Engineer: The target is a nuclear transport factor 2 family protein from Micrococcales.

Target sequence: MTTTRTPEEVFAHHGQTLGGEDLEGIISDYADDAILIVQGKVYRGKDGARQVFIQLLSDVPQAQWELETVFADDVLYLGWKATGGGRKVENGVDTFIFADGMIRVQTVVYTVQPA

Starting nanobody, numbered sequentially along the chain: QVQLQESGGGLVQAGGSLRLSCAASERLRGLNVMGWFRQGPGKEREFAAAIIISDGSTYYADSVKGRFTISRDNDKNTVYLQMNSLKPDDTAVYYCAASRILARSFIQLRDFYAYWGQGTQVTVSS

Predicted complex (target, then binder):
Amino acid sequence: MTTTRTPEEVFAHHGQTLGGEDLEGIISDYADDAILIVQGKVYRGKDGARQVFIQLLSDVPQAQWELETVFADDVLYLGWKATGGGRKVENGVDTFIFADGMIRVQTVVYTVQPA
Amino acid sequence: QVQLQESGGGLVQAGGSLRLSCAASERLRGLNVMGWFRQGPGKEREFAAAIIISDGSTYYADSVKGRFTISRDNDKNTVYLQMNSLKPDDTAVYYCAASRILARSFIQLRDFYAYWGQGTQVTVSS
């Protein structure tokens, strides 16, 4: 048994904590030196991830999510939709790069619309 | 926070039937997936069945396929697991689980579900 999670295991936990709106659990998957690029703006580390997910959970609170994943080694392409709080996202796209059982890089693009 | 409450467990003879219920604290349509996991003596919690709330699609572990049926009643905010042709190997604590996330490739993974009940014991005697 290894102590290092695979990319798939990290993403499964990310989905669990996102779906439960568990902000501390979400943040726990991010490396201390993580880089998130969201809508062209750079956020760094766990504090950066916190800012990103506070905004996302506010945009679509208690959302229902639909995810499509494509894994290649340490890279994940994620297409996603969300509906919550009278709002929806139909065009979410993320790329993740994992390292050492953590999310090291993530890019995110999405548009919030009325549901 | 979604709260889930299981009921219907008990002692049953091999070959018998039981129906488990899981009542959710909110409308089922606010959740994408509900399912049942079970944990036998000395074993890991394992997938048994799941249902996608929006379209009624169902998924079953090979070990229960053909004997167990998952269903839902949206009006009662309840999901059921009908268990027929029970075997001693079906003895376990059965847990209801739910997720607001629909990711079909992860539907059988315990770690993808955010909400869990306390479990109900099912014992199948020989």
């Amino acid at each position: 048994m290894t102590t290092t999670r695979t990319p798939e295991e990290v993403f499964a936990h990310h989905g669990q904590t996102l779906g439960g709106e568990d902000l501390e659990g979400i943040i726990s998957d991010y490396a201390d030196d993580a880089i998130l690029i969201v809508q062209g703006k750079v956020y760094r580390g766990k504090d950066g991830a916190r800012q990103v997910f506070i905004q996302l959970l506010s945009d679509v609170p208690q959302a229902q999510w639909e995810l499509e994943t494509v894994f290649a080694d340490d890279v994940l392409y994620l297409g996603w939709k969300a509906t919550g709080g009278g709002r929806k996202v139909e065009n979410g796209v993320d790329t993740f790069i994992f390292a050492d059982g953590m999310i090291r890089v993530q890019t995110v693009v999405y548009t919030v619309q009325p549901a | 926070q979604v709260q889930l409450q299981e009921s219907g467990g008990g002692l049953v003879q091999a070959g018998g039937s039981l129906r488990l219920s899981c009542a959710a604290s909110e409308r089922l349509r606010g959740l994408n997936v509900m399912g049942w996991f079970r944990q036998g003596p000395g074993k890991e919690r394992e997938f048994a069945a799941a249902i996608i709330i929006s379209d009624g699609s169902t998924y079953y572990a090979d070990s229960v396929k053909g004997r167990f049926t998952i269903s839902r009643d949206n009006d009662k905010n309840t999901v059921y697991l009908q268990m027929n042709s029970l075997k001693p190997d079906d003895t376990a604590v059965y847990y209801c689980a739910a997720s607001r996330i629909l990711a079909r490739s992860f539907i059988q993974l315990r770690d993808f579900y955010a909400y869990w009940g306390q479990g109900t014991q099912v014992t199948v005697s020989s």

Analyst: Every structure and binding outcome here comes from prediction, not measurement.

Engineer: Rate the binder edits I101→L, L102→P and Y113→F, taken together, as positive, negative or null for affinity.

Analyst: Strongly negative, by prediction. In the starting binder's CDR3, I101 rests against target G15, G19, W65 and L67, L102 pairs backbones with target W65 and L67, and Y113 makes a backbone hydrogen bond to target Q16. The variant has no reliable bound model. Proline lacks the amide hydrogen that such pairing needs, so it is a plausible culprit, but its effect isn't isolated.

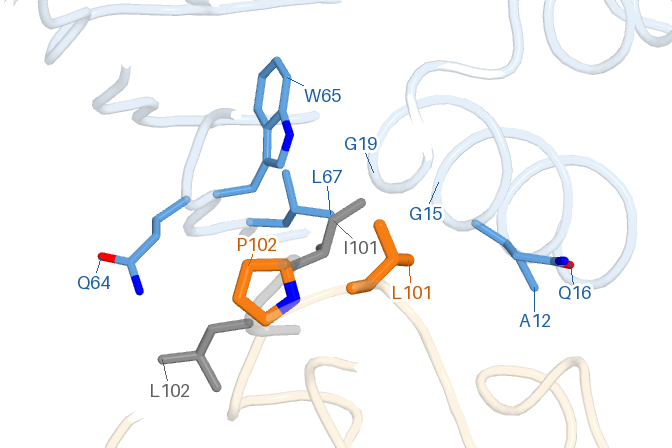
Binder edits I101→L and L102→P near target G15, G19, W65 and L67, with old side chains gray, new ones orange and target residues blue. The close-ups each come from a single predicted structure, whose polar contacts are dashed; the discussion ignores those that don't recur across predictions.

Engineer: Could Y115→N give the binder a tighter hold on the target?

Analyst: No, a looser hold is predicted. Y115 in CDR3 hydrogen-bonds to the backbone of G19 in a target helix. With asparagine, the binder's placement becomes uncertain. Perhaps the shorter side chain cannot reach that backbone.

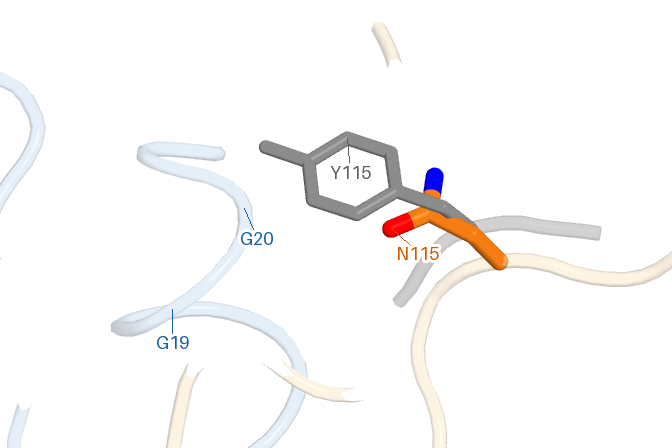
Binder edit Y115→N beside target G19 and G20.

Engineer: In your view, is the I101→V variant a gain or a loss for binding?

Analyst: A large predicted gain, and it becomes the running best. Valine keeps isoleucine's contacts with W65 and L67 on the target strand while giving up those with helical G15 and G19. It is still hydrophobic and beta-branched, which suits a strand, and being one carbon smaller may let it fit more easily beside the helix.

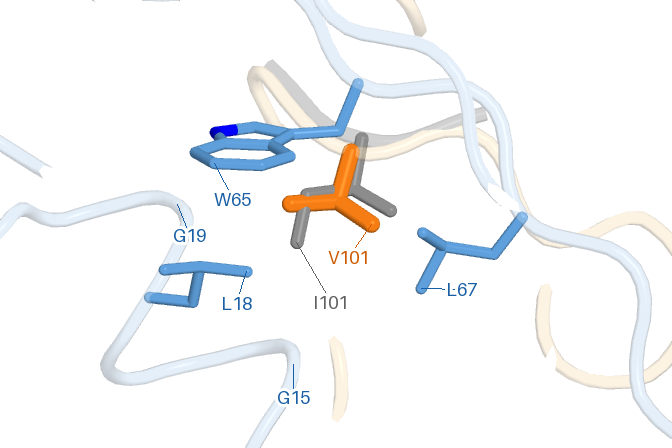
Binder edit I101→V among target G15, L18, G19, W65 and L67.

Engineer: Tell me what V101→W does to affinity for the target.

Analyst: It sharply lowers the predicted affinity. Valine nestles against target W65 and L67, whereas tryptophan leaves no trustworthy docking arrangement. Its double ring probably overfills a space where even isoleucine seems too large, so valine stays.

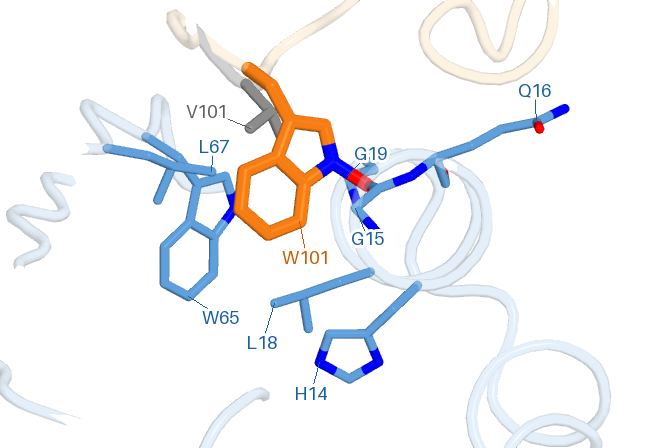
Binder edit V101→W among target G15, L18, G19, W65 and L67.

Engineer: Is complex formation favoured or disfavoured by N32→Q?

Analyst: Favoured in the prediction, and Q32 joins V101 in the running best. This CDR1 residue keeps its hydrogen bond to the backbone of target W65 and now also lies against target Q64 and W65. The extra methylene may let the same amide hold its bond while covering more of the strand.

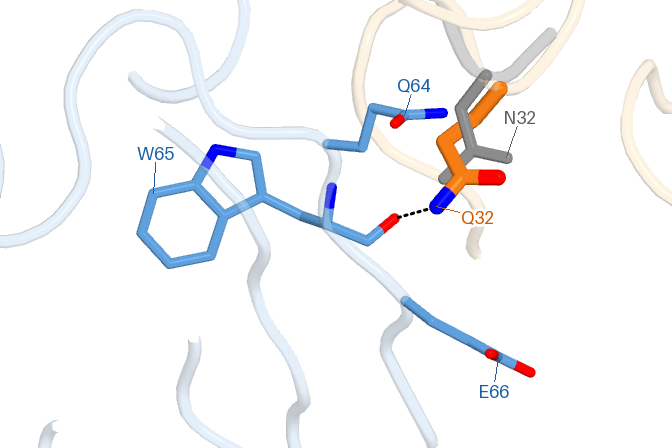
Binder edit N32→Q beside target Q64, W65 and E66.

Engineer: What is your best estimate of whether G30→S strengthens, weakens or preserves binding?

Analyst: It roughly preserves predicted binding, so the running best keeps glycine. Either residue at this CDR1 position only grazes target Q64, and the added hydroxyl appears to find no useful partner.

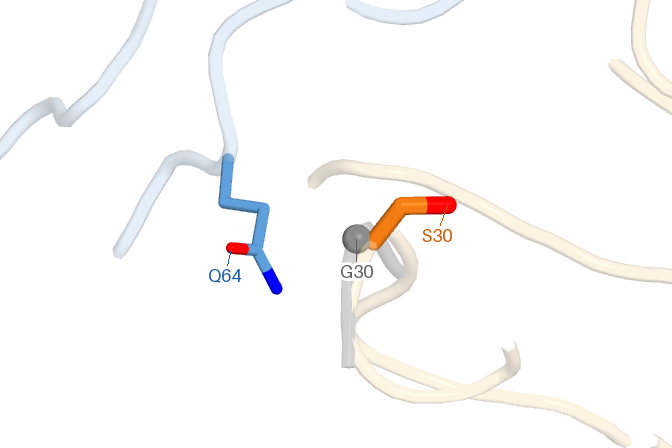
Binder edit G30→S near target Q64.

Engineer: Rate the combination of R100→N, L102→V and Y115→Q for affinity.

Analyst: Heavily negative, as modelled. In CDR3, R100 leans on target loop residues Q62 and A63 and pairs backbones with target W65, while N100 instead contacts target G19 and bonds to its backbone. V102 retains leucine's contacts, but Q115 loses tyrosine's bond to target G19.

Binder L31 and Q32 also lose their hydrogen bonds to the target strand, although binder S105 gains one to target T69. A loosened grip on the strand could explain the result, but no single edit can be blamed.

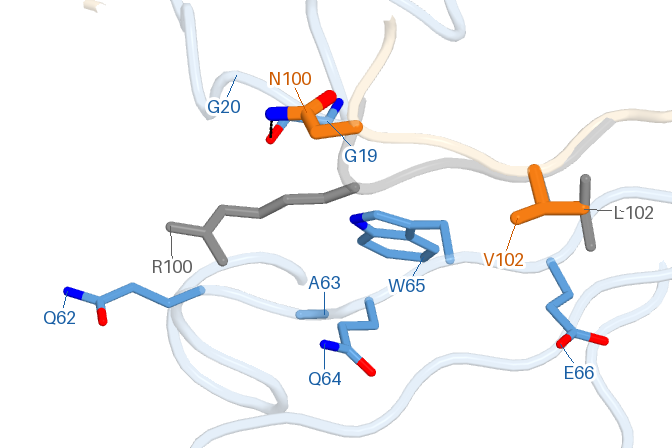
Binder edits R100→N and L102→V near target G19, Q62, A63, W65 and E66.

Engineer: Could L31→K tighten the binder's hold?

Analyst: No, the expected hold is much looser. L31 in CDR1 makes a backbone hydrogen bond to target Q64, while lysine lies against target E66 and forms a salt bridge with it. Meanwhile binder R29 loses its bond to target Q64, and binder Q32 loses both its packing there and its bond to target W65. The new charge pair seems to draw CDR1 out of position, costing more than it supplies.

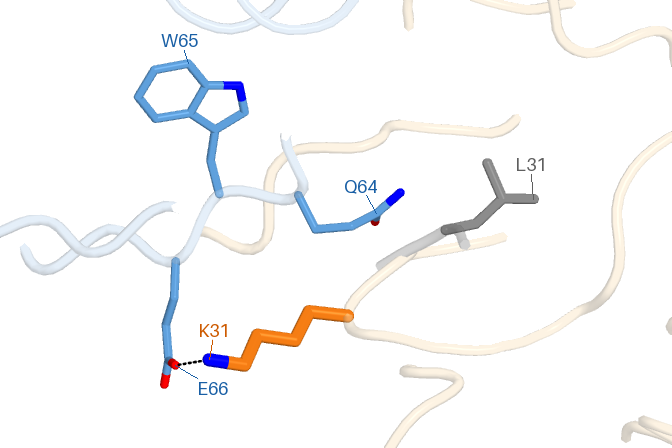
Binder edit L31→K near target Q64, W65 and E66, with the old binder laid onto the new pose.

Engineer: Is the variant with R29→S, V33→I and L109→V a gain or a loss?

Analyst: A predicted gain, and all three edits enter the running best. In CDR1, S29 keeps arginine's backbone bond to target Q64, and position 33 has no lasting target contact either way. In CDR3, position 109 still just brushes target A12. Elsewhere, binder S105 gains a hydrogen bond to target T69, and binder L102 stops resting on target E66. These contacts don't clearly explain the gain or single out an edit.

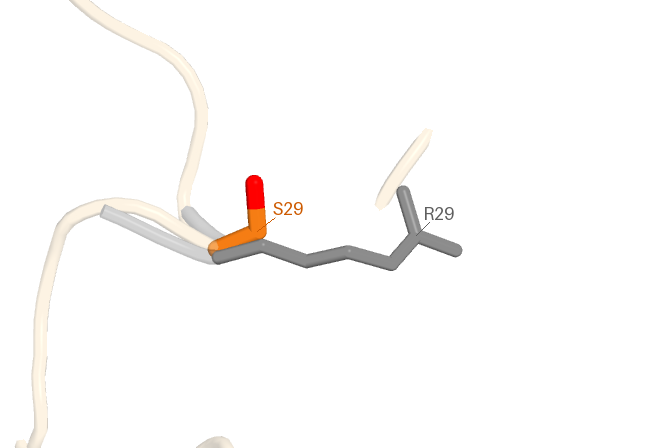
Binder edit R29→S, with no target residue close enough to be drawn.

Engineer: What does D111→E do to affinity?

Analyst: It leaves computed affinity about the same and isn't kept. This CDR3 position bonds to target Q16 through its backbone, which a longer acidic side chain presumably doesn't disturb. A new bond from binder Q1 to the backbone of target G20 brings no evident benefit.

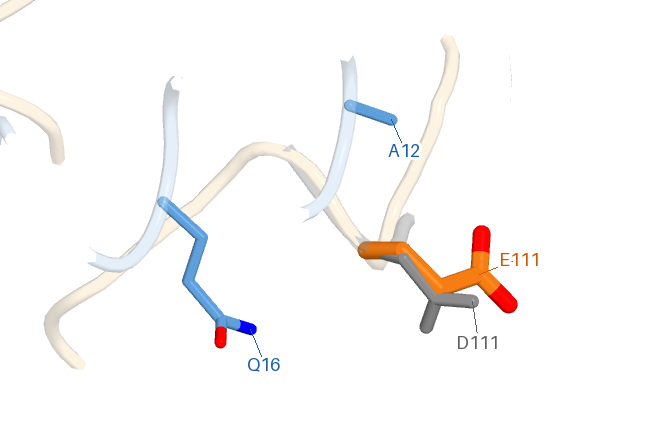
Binder edit D111→E near target A12 and Q16.

Engineer: Do L102→F, D111→L and Y113→V together favour or disfavour complex formation?

Analyst: They are predicted to disfavour it greatly. F102 preserves the backbone pairing with target W65 and L67, but binder positions 111 and 113 both lose their backbone bonds to target Q16. Binder A114 comes away from Q16 too, and binder R104 loses its salt bridge with target E66. New packing of binder F112 on target F11 and L67 doesn't compensate. This stretch of CDR3 may have shifted against the helix, though which edit is responsible is unresolved.

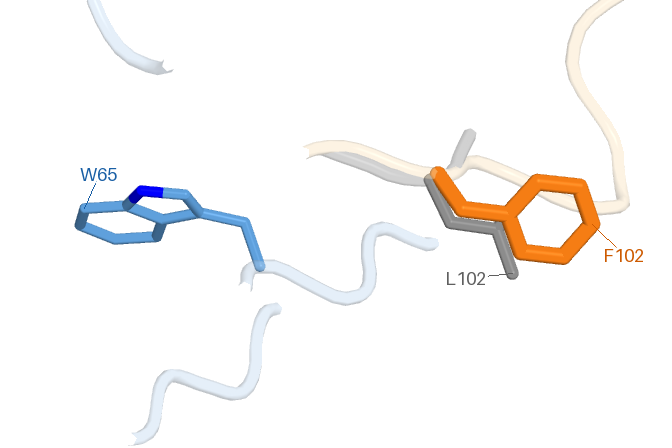
Binder edit L102→F beside target W65.

Engineer: By your estimate, does A103→V strengthen, weaken or preserve binding?

Analyst: It weakens predicted binding severely. Both alanine and valine sit against target L67, but the neighbouring CDR3 residues lose their partners: R104 its salt bridge with target E66, and S105 its hydrogen bond to target T69. I infer that the branched side chain is too bulky here and changes how the loop lies along the strand.

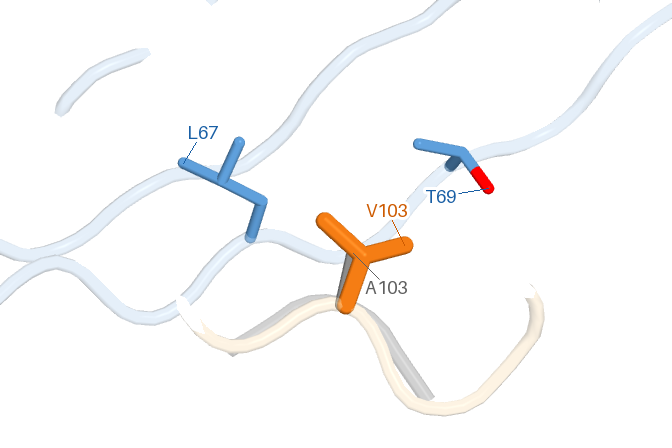
Binder edit A103→V beside target L67 and T69.

Engineer: Rate R104→Y as positive, negative or null for affinity.

Analyst: Most likely null, going by the prediction, so arginine stays. Tyrosine gives up the salt bridge and only skims target E66, while binder Q1 gains a bond to the backbone of target G20. The charge pair looks dispensable, perhaps because water competes well for both partners.

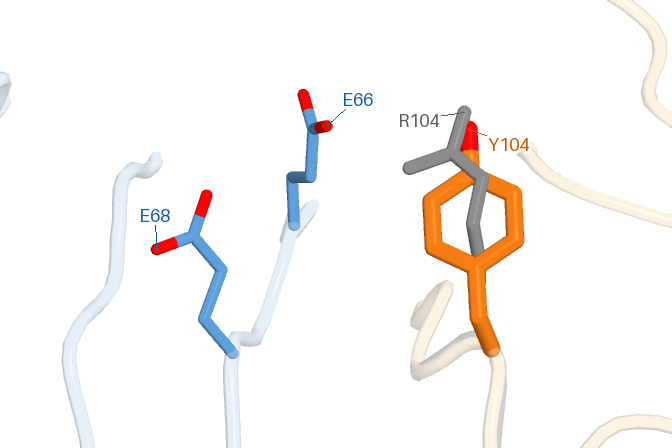
Binder edit R104→Y near target E66 and E68.

Engineer: Could S105→V give a tighter hold?

Analyst: No, the modelled hold stays similar, and serine remains. Valine has no hydroxyl to bond with target T69 and hardly meets it. Binder L102 picks up packing on target E66, as does binder F106 on target E8. Either those contacts offset the loss or the hydrogen bond contributes little.

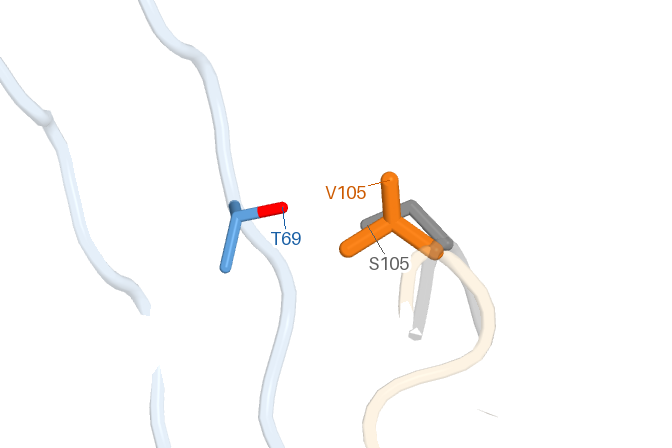
Binder edit S105→V beside target T69.

Engineer: Do you see F106→W as a gain or a loss for binding?

Analyst: A loss, according to the prediction. F106 in CDR3 fits against F11 and A12 of the target helix and F71 of its strand. Tryptophan keeps those contacts, reaches target E8 and hydrogen-bonds to target T69, while binder F112 gains contact with target F11. The added contacts don't explain a loss, though the larger ring may fit with some strain.

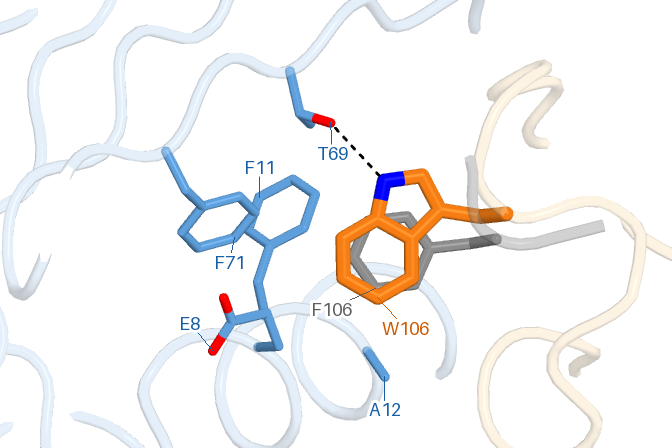
Binder edit F106→W among target E8, F11, A12, T69 and F71.

Engineer: Tell me what S29→R, F106→M and I107→V together do to affinity.

Analyst: They lower the expected affinity. Binder position 29 keeps its backbone bond to target Q64, and position 107 still has no stable contact. M106 touches target F11 and A12 but no longer F71. Binder A103 also leaves target L67 and binder R104 loses its salt bridge, while binder Q1 gains a bond to target G20. Losing the aromatic ring may matter, but the edits aren't separated.

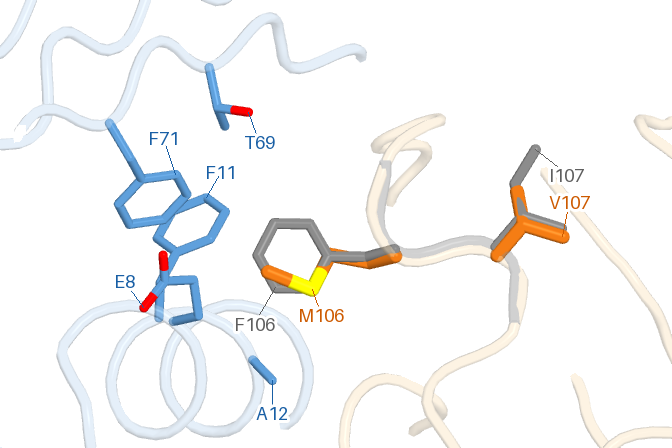
Binder edits F106→M and I107→V, shown with target F11, A12 and F71.

Engineer: Which design is best overall?

Analyst: The one carrying R29→S, N32→Q, V33→I, I101→V and L109→V. It is predicted to bind far better than the starting nanobody, and its interface is modelled with confidence.

Its sequence: QVQLQESGGGLVQAGGSLRLSCAASERLSGLQIMGWFRQGPGKEREFAAAIIISDGSTYYADSVKGRFTISRDNDKNTVYLQMNSLKPDDTAVYYCAASRVLARSFIQVRDFYAYWGQGTQVTVSS

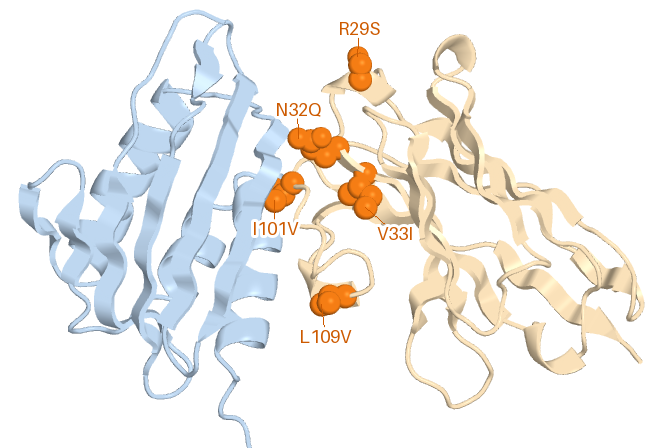
The whole final complex, with the target pale blue, the binder pale orange and the side chains that differ from the start as orange spheres.

Engineer: What does this target want from a binder?

Analyst: The predictions favour a CDR3 that runs along the target strand, with binder R100 and L102 pairing backbones with target W65 and L67. They prefer compact hydrophobic side chains alongside, valine at binder position 101 and alanine at 103, and phenylalanine at 106 against target F11, A12 and F71. CDR1 supports the same strand through backbone bonds from S29 and L31 to target Q64, and through a glutamine at 32 that reaches target W65.

On the helix, the favoured design holds binder D111, Y113 and A114 against target Q16, binder F112 against target A12 and G15, and a tyrosine at 115 bonded to target G19. Binder positions 30, 104, 105 and 111 each tolerate the single edit tried, without benefit.

The predictions argue against extra bulk at binder positions 101, 103 and 106, lysine at 31, asparagine at 115 and, less certainly, proline at 102. They also suggest that a new salt bridge or hydrogen bond is a poor trade when it unsettles the backbone contacts already in place.